Designing a minibinder against a DUF1642 protein

An acidic protein surface poses an awkward chemical problem. Its carboxylates are well solvated, so a binder must pay to displace water before it gains anything from a salt bridge, and any nonpolar groups among them call for a different kind of partner. The site considered here, on a DUF1642 domain-containing protein from Bacilli, had this mixed character, with aspartates and glutamates lying among aromatic and aliphatic side chains.

The target sequence was MRYEAKIISENPNIEEELKIKIKDIELLCFVEEYKCSVEVGQEYIVELETVVFDDLDIEKSTLQAKEITQVADSFAYFIRGVFHPSSKKIDSGIEIDLADEDISDFWYLENQFVALNVDRFNIDVIEKVNK

The starting design was a helical minibinder of 73 residues: NGEELRAFFQRKFASIGAERFQRVLDEALEENGGAGAYDLSDLKDLREAARLMNEKLYEERDERRRRKRRRRQ

Here is the predicted structure of the unmutated complex.
Amino acid sequence: MRYEAKIISENPNIEEELKIKIKDIELLCFVEEYKCSVEVGQEYIVELETVVFDDLDIEKSTLQAKEITQVADSFAYFIRGVFHPSSKKIDSGIEIDLADEDISDFWYLENQFVALNVDRFNIDVIEKVNK
Amino acid sequence: NGEELRAFFQRKFASIGAERFQRVLDEALEENGGAGAYDLSDLKDLREAARLMNEKLYEERDERRRRKRRRRQ
């Protein structure tokens, strides 16, 4: 899925680390490869991929809230939102694609608030927004 | 800055836990010339070790997903 994101910060010593903002949500993202140069404060079209290194575990949430929260100063995130396994998406304030083959196992949680963890947001910076 | 790179290294792998971290590191280096080929106090070697670990983690994830597909058939 593509987003319009503002580059919030880079780490001059750690090129794999990129902090972005989509709407009101800041994300620390993992960059495997830069295909264009990025400038802090500028807007870009980006693609995000969620990464889970172990098994994806999704639980029904009694708290009916949308949330994306960084876990312990890492690339990992806790995500709460309205879950759509039919389209492999979660609405956590921004709509996030879940690219895991086990999503269909959670069919019974369609259109419910759930909570899950992802190990990283991998980012691909596609092109600068010119305006 | 070596401290920043080491913090990044830890941040990059924090979610997988200490036991898996050590196993994946050991296996990644063994598969790529052996642990003796790397000096993790050297920033170039530390960065390469992190890259190899990252590749290993994705390979393990992909292998797990392939095994799950077979069981469903």

All structures and outcomes here were computed, with each change judged from a predicted interface and nothing measured.

The starting binder met the target mainly through its first and third helices. Each candidate was made from the running best, initially this design, and compared with it.

The first candidate carried Y58A, in the third helix, where the tyrosine lay against target V51 and F53 and hydrogen-bonded to target N122. The variant was predicted to bind less tightly than the running best. It could not be placed reliably on the target, so its contacts were unknown. Alanine has neither ring nor hydroxyl, and presumably gave up both kinds of interaction.

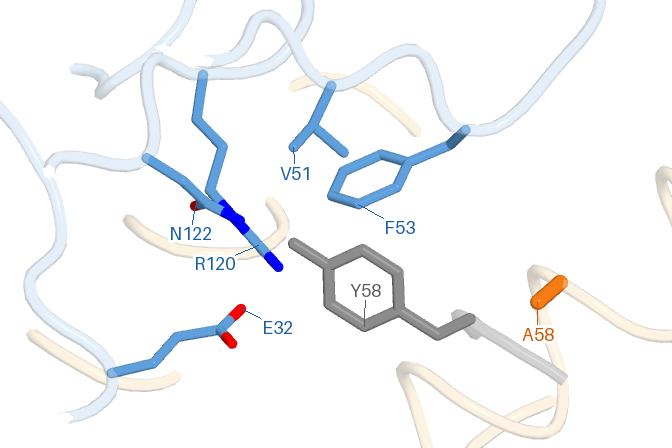
Y58A is shown with target E32, V51, F53, R120 and N122, with the old side chain gray, the new one orange and the target's residues blue. Each close-up shows one of several predicted models, with close polar atoms joined by dashes; only those that persist from model to model count as bonds in the text.

Next came K12M, in the first helix. The lysine rested against target F30 and R120, with a backbone hydrogen bond to the latter. This change raised predicted affinity greatly. Methionine kept F30 and the backbone bond and also reached target F75, while binder R11 gained packing and a backbone hydrogen bond with F75. A flexible, uncharged side chain probably suited these aromatic rings better than a charge held near target R120. K12M was carried forward as the running best.

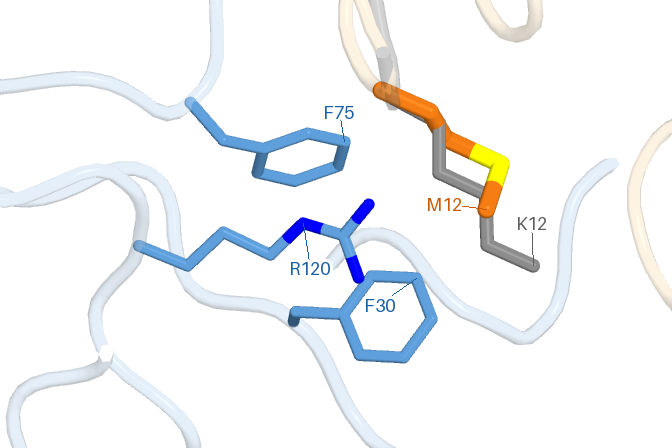
K12M is shown with target F30, F75 and R120.

Y58F removed only the hydroxyl of the tyrosine, which in the running best hydrogen-bonded to target E32 and N122 while the ring covered V51 and F53. In the model, it rendered the binder far less sticky toward the target. Phenylalanine kept the packing but lost those hydrogen bonds, and backbone bonds from binder R11 and M12 disappeared too. The hydroxyl apparently helped to fix the whole binder in position.

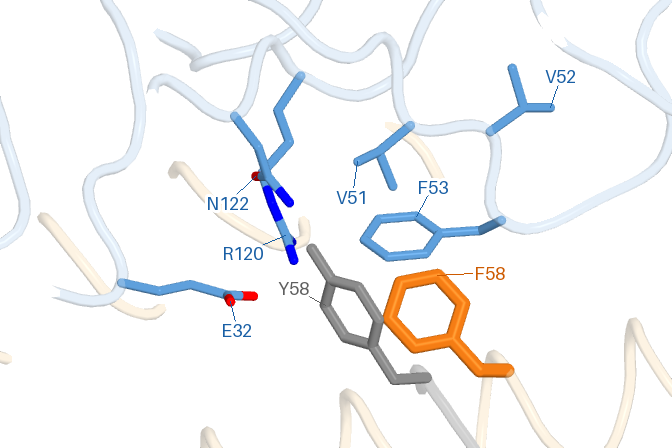
Y58F is shown with target E32, V51, V52, F53, R120 and N122.

D42S altered a binder loop residue that made no lasting contact with the target. The predicted effect was much weaker binding. Serine made no contact either, yet binder R11 lost its salt bridge to target D73. Contacts at the changed position did not explain this result, though the aspartate may have supported the binder's own structure.

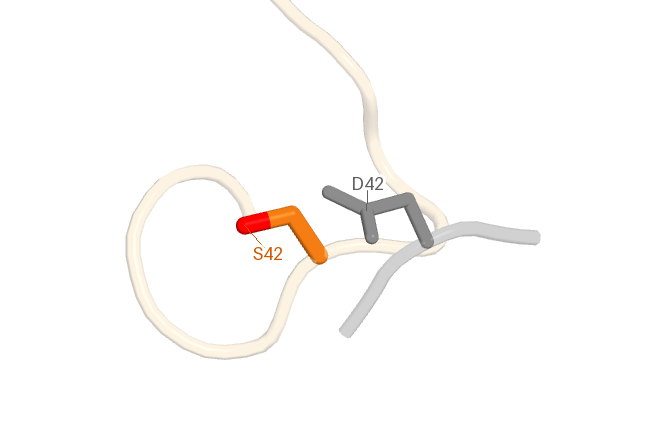
D42S is shown, with no target residue near enough to draw.

Another candidate combined F13E with Y58F. Binder F13 only grazed target R120, whereas Y58 bonded to target E32 and N122. With these changes, the binder was expected to bind much less strongly. The glutamate found no steady partner, and F58 packed against target V51, F53 and R120 without hydrogen bonding. Since Y58F was damaging alone, the contribution of F13E was unclear.

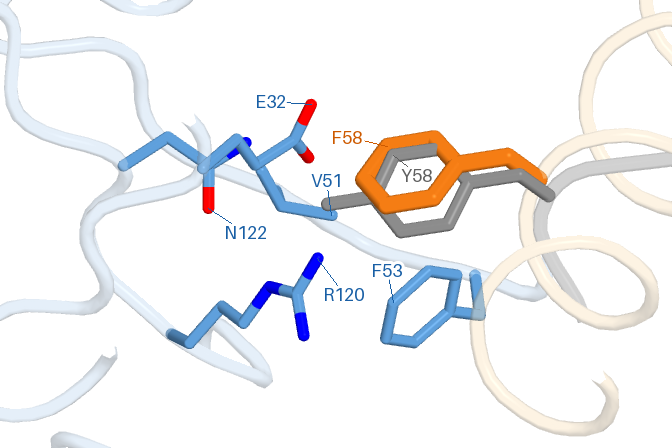
Y58F is shown with target E32, V51, F53, R120 and N122.

S15K and K68N were tried together. S15, in the loop after the first helix, hydrogen-bonded to target D119, and K68, in the third helix, formed salt bridges with target D55 and D102. The modelled complex was far less tight than that of the running best. K15 paired with target D54 and D119, but N68 merely brushed D55, and binder R11 lost target D73. New salt bridges in one place evidently did not offset the disruption, although neither change could be blamed individually.

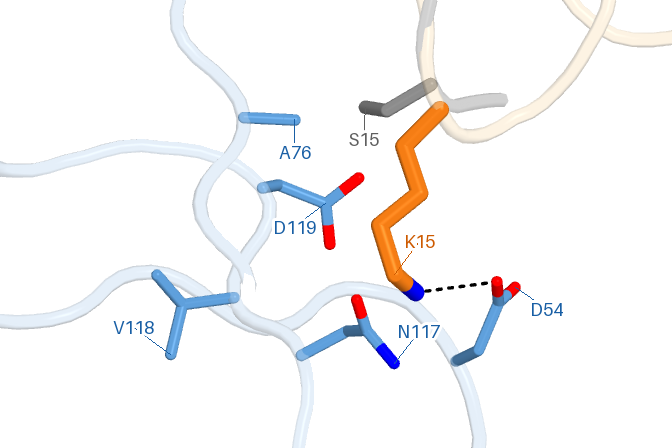
S15K is shown with target D54, A76, N117, V118 and D119.

The next pair was E3D and Y58F, changing a first-helix glutamate with no steady target contact and the tyrosine bonded to target E32 and N122. Together they lowered predicted affinity sharply. D3 stayed out of contact, and F58 again packed without hydrogen bonds. The missing hydroxyl could have accounted for the result by itself.

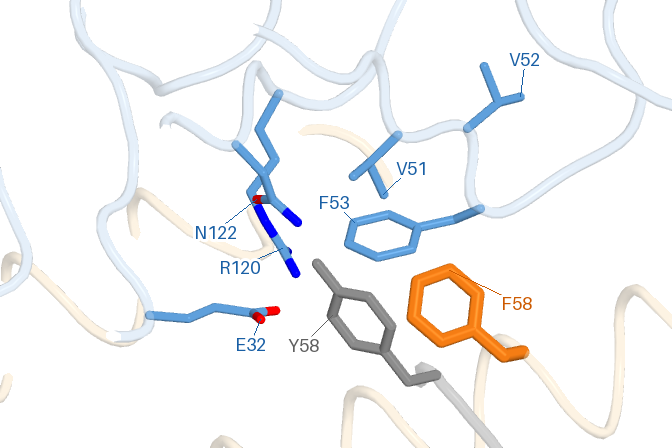
Y58F is shown with target E32, V51, V52, F53, R120 and N122.

M12R replaced the methionine that lay against target F30 and F75. It left the modelled binder much less sticky. Arginine formed salt bridges with target E17 and D73 and touched L28 and F75, but gave up F30 and the backbone bond to R120. Binder F8 also lost contact with target F30. The long cation seemed to turn toward nearby acids at the expense of nonpolar packing, a reminder that added salt bridges need not improve an interface.

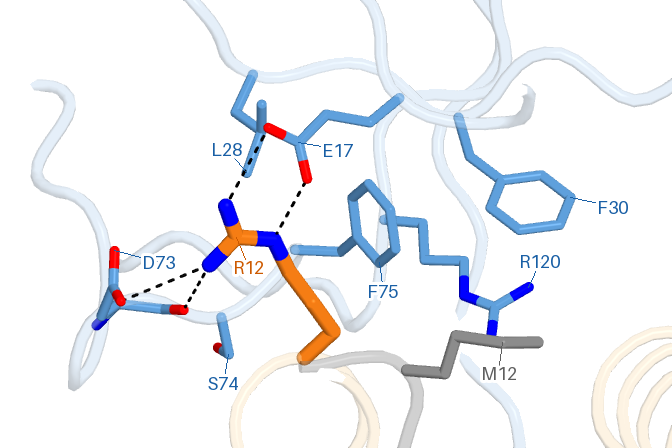
M12R is shown with target E17, L28, F30, D73, S74, F75 and R120.

R72Q changed an arginine near the binder's C terminus that paired with target D102 and D105. The likely effect, by computation, was far weaker binding. Glutamine held no steady contact, and binder K68 lost its salt bridge to target D55. A shorter, neutral side chain probably could not hold this end of the helix against the acidic patch.

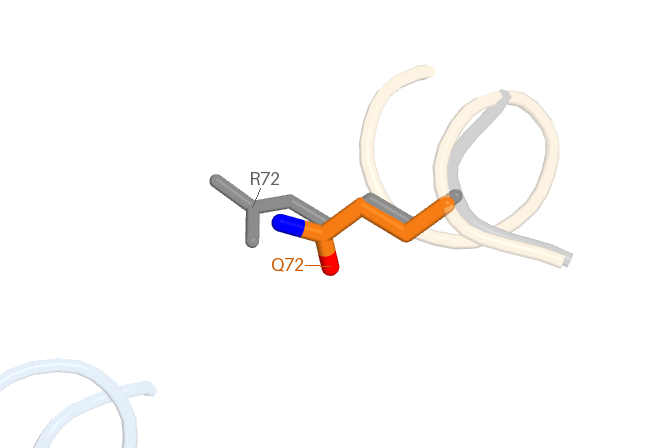
R72Q is shown with the old binder laid onto the new pose and no target residue near enough to draw.

F8T replaced a first-helix ring that touched target I14, E16, E17, F30 and F75. So changed, the binder was predicted to bind much less strongly. Threonine retained only I14. It was probably too small to span this surface, and its branched side chain is also less favorable in a helix.

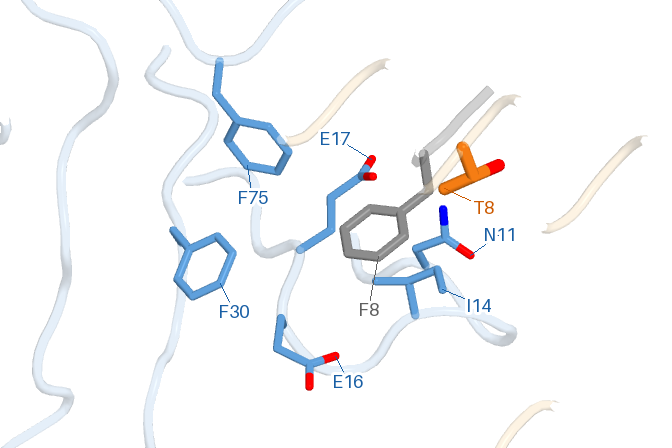
F8T is shown with target N11, I14, E16, E17, F30 and F75.

Y58R put arginine in place of the tyrosine that covered target V51 and F53 and bonded to E32 and N122. The resulting complex was computed to be much less tight. Arginine made no steady contact, despite the acids nearby. As with alanine and phenylalanine, the likely problem was that it could not supply an aromatic ring and a hydroxyl together.

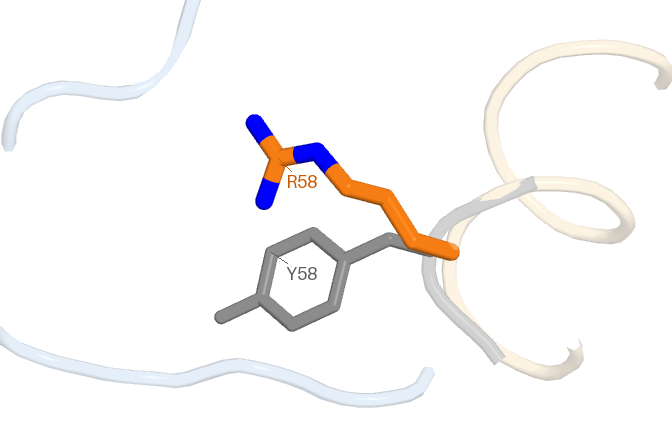
Y58R is shown with the old binder laid onto the new pose and no target residue near enough to draw.

R11P changed the first-helix arginine that formed salt bridges with target E17 and D73, lay along D73, S74 and F75, and shared a backbone hydrogen bond with F75. Predicted affinity fell steeply. Proline touched target L28, S74 and F75 but made none of the polar interactions, and binder E4 lost its bond to target N13. Proline lacks both a charge and a backbone NH, so it probably distorted the helix as well as abandoning the acids.

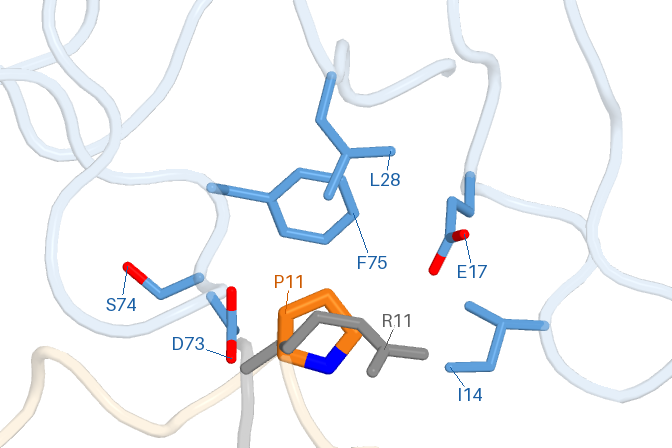
R11P is shown with target I14, E17, L28, D73, S74 and F75.

L43A was then paired with Y58F. Binder L43, in the third helix, had no steady contact with the target, while Y58 made its bonds to target E32 and N122. The pair rendered the binder far less sticky in the prediction. A43 stayed off the interface and F58 kept only its packing. Any separate effect of L43A was masked by the loss of the hydroxyl.

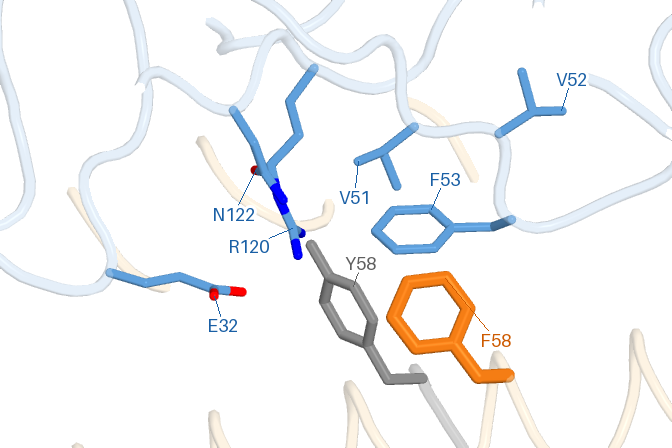
Y58F is shown with target E32, V51, V52, F53, R120 and N122.

E4L and R11H both fell in the first helix, where E4 hydrogen-bonded to target N13 and R11 paired with target E17 and D73. The expected effect was weaker binding. Leucine found no lasting partner. Histidine touched target I14 and hydrogen-bonded to E17 and the backbone of D73, but formed no salt bridges. Being shorter and mostly neutral, it may have been only a partial substitute for arginine, though the two changes were not separated.

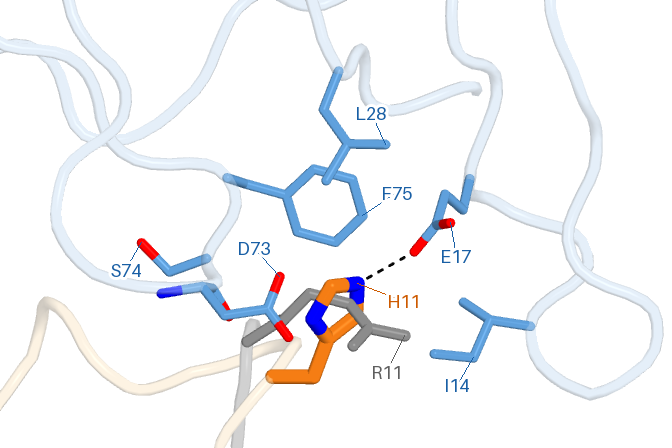
R11H is shown with target I14, E17, L28, D73, S74 and F75.

S15A with R72L replaced the serine bonded to target D119 and the arginine paired with target D102 and D105. This binder was predicted to bind far less strongly. Alanine made only glancing contact with target A76 and D119, leucine made no steady contact, and binder R64 and K68 lost salt bridges to target D54 and D55. The result resembled that of R72Q, so the cost of S15A itself remained unknown.

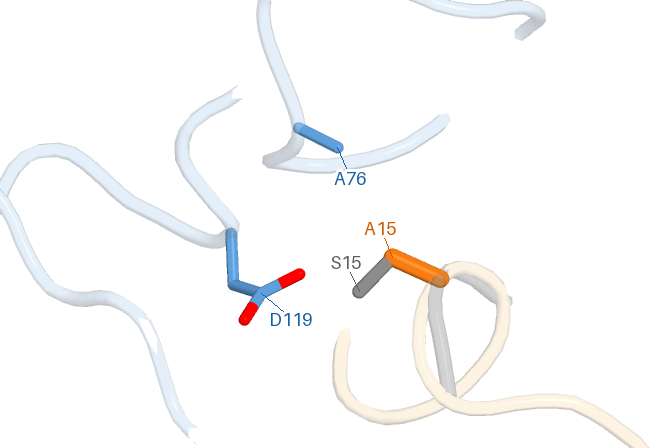
S15A is shown with target A76 and D119.

M12D and R72K changed the methionine against target F30 and F75 and the arginine beside target D102 and D105. The complex was predicted to be far less tight, and no trustworthy arrangement emerged from which to read contacts. A carboxylate among aromatic rings on an acidic surface was a plausible cause, but this candidate could not show whether lysine would serve at position 72.

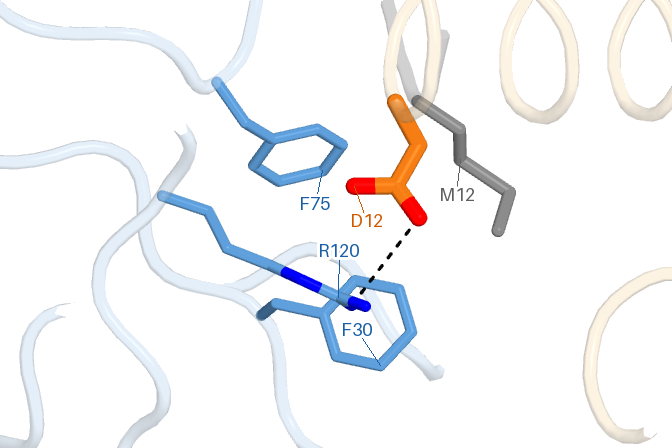
M12D is shown with target F30, F75 and R120.

R47Y and L57Q both lay in the third helix, where R47 formed a salt bridge with target E16 and L57 rested on target F53. They lowered computed affinity greatly. Tyrosine packed and hydrogen-bonded with E16, and glutamine still touched F53. Both partners were retained, so the loss may have come from poorer chemical matching, with a neutral group facing an acid and a polar one facing a ring.

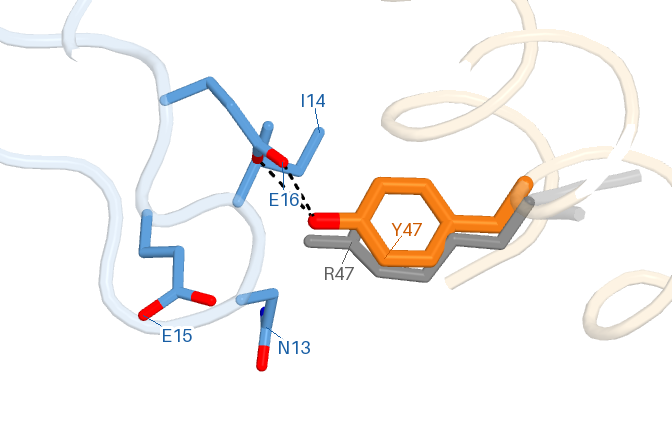
R47Y is shown with target N13, I14, E15 and E16.

G2A and R20Q changed a first-helix glycine with no steady target contact and a second-helix arginine that only skimmed target F53 and D54. The pair made the binder stickier in the prediction. Neither new residue held a target contact, but binder R61 gained a salt bridge to target E49 and packing with V51, and binder Y58 settled against target N122. Binder R11 lost its backbone bond to target F75, and binder L5 its contact with target I14. Alanine favors helices more than glycine does, so the benefit may have been indirect, though neither change was isolated. Both were carried forward into the running best.

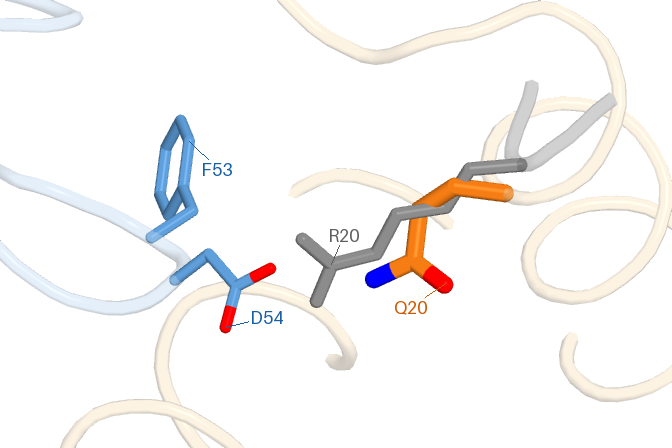
R20Q is shown with target F53 and D54.

F8L and Y58A were made on that design. F8 touched target I14, E16, E17 and F75, while Y58 packed against target V51, F53 and N122 and hydrogen-bonded to R120 and N122. The predicted effect was much weaker binding. Leucine kept only I14, as threonine had, and alanine held no steady contact. Shrinking both aromatic side chains probably loosened both helices.

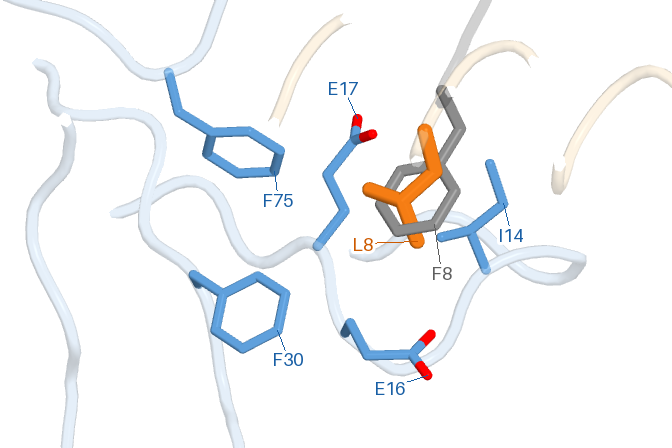
F8L is shown with target I14, E16, E17, F30 and F75.

The best design overall therefore carried G2A, K12M and R20Q. It had a confidently modelled interface and was predicted to bind far better than the starting design.

Its sequence was NAEELRAFFQRMFASIGAEQFQRVLDEALEENGGAGAYDLSDLKDLREAARLMNEKLYEERDERRRRKRRRRQ

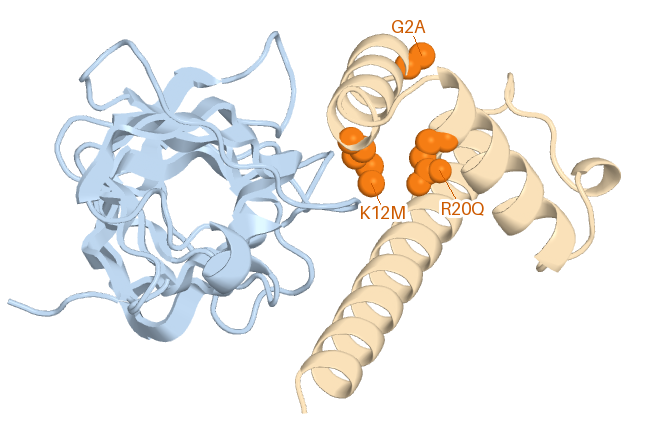
The whole final complex is shown with the target pale blue, the binder pale orange and the side chains that differ from the start as orange spheres.

For this target, the predictions favored nonpolar anchors flanked by well-placed charges. In the binder's first helix, that meant a large aromatic ring at position 8 against target I14 and F75, an uncharged methionine at 12 against target F30 and F75, and arginine at 11 reaching target E17 and D73. In the third helix, they favored tyrosine at 58, with its ring on target V51 and F53 and its hydroxyl available to N122, and arginine at 72 facing target D102 and D105. Binder R61, R65, K68 and R69 added further salt bridges, while the support for keeping E4, S15, R47, L57 and K68 came only from paired changes.

The predictions argued against a charge at position 12, proline at 11, smaller side chains at 8, loss of the hydroxyl at 58 and a neutral residue at 72. They also cautioned against treating residues outside the interface as free to vary, since replacing binder D42 carried a large predicted cost.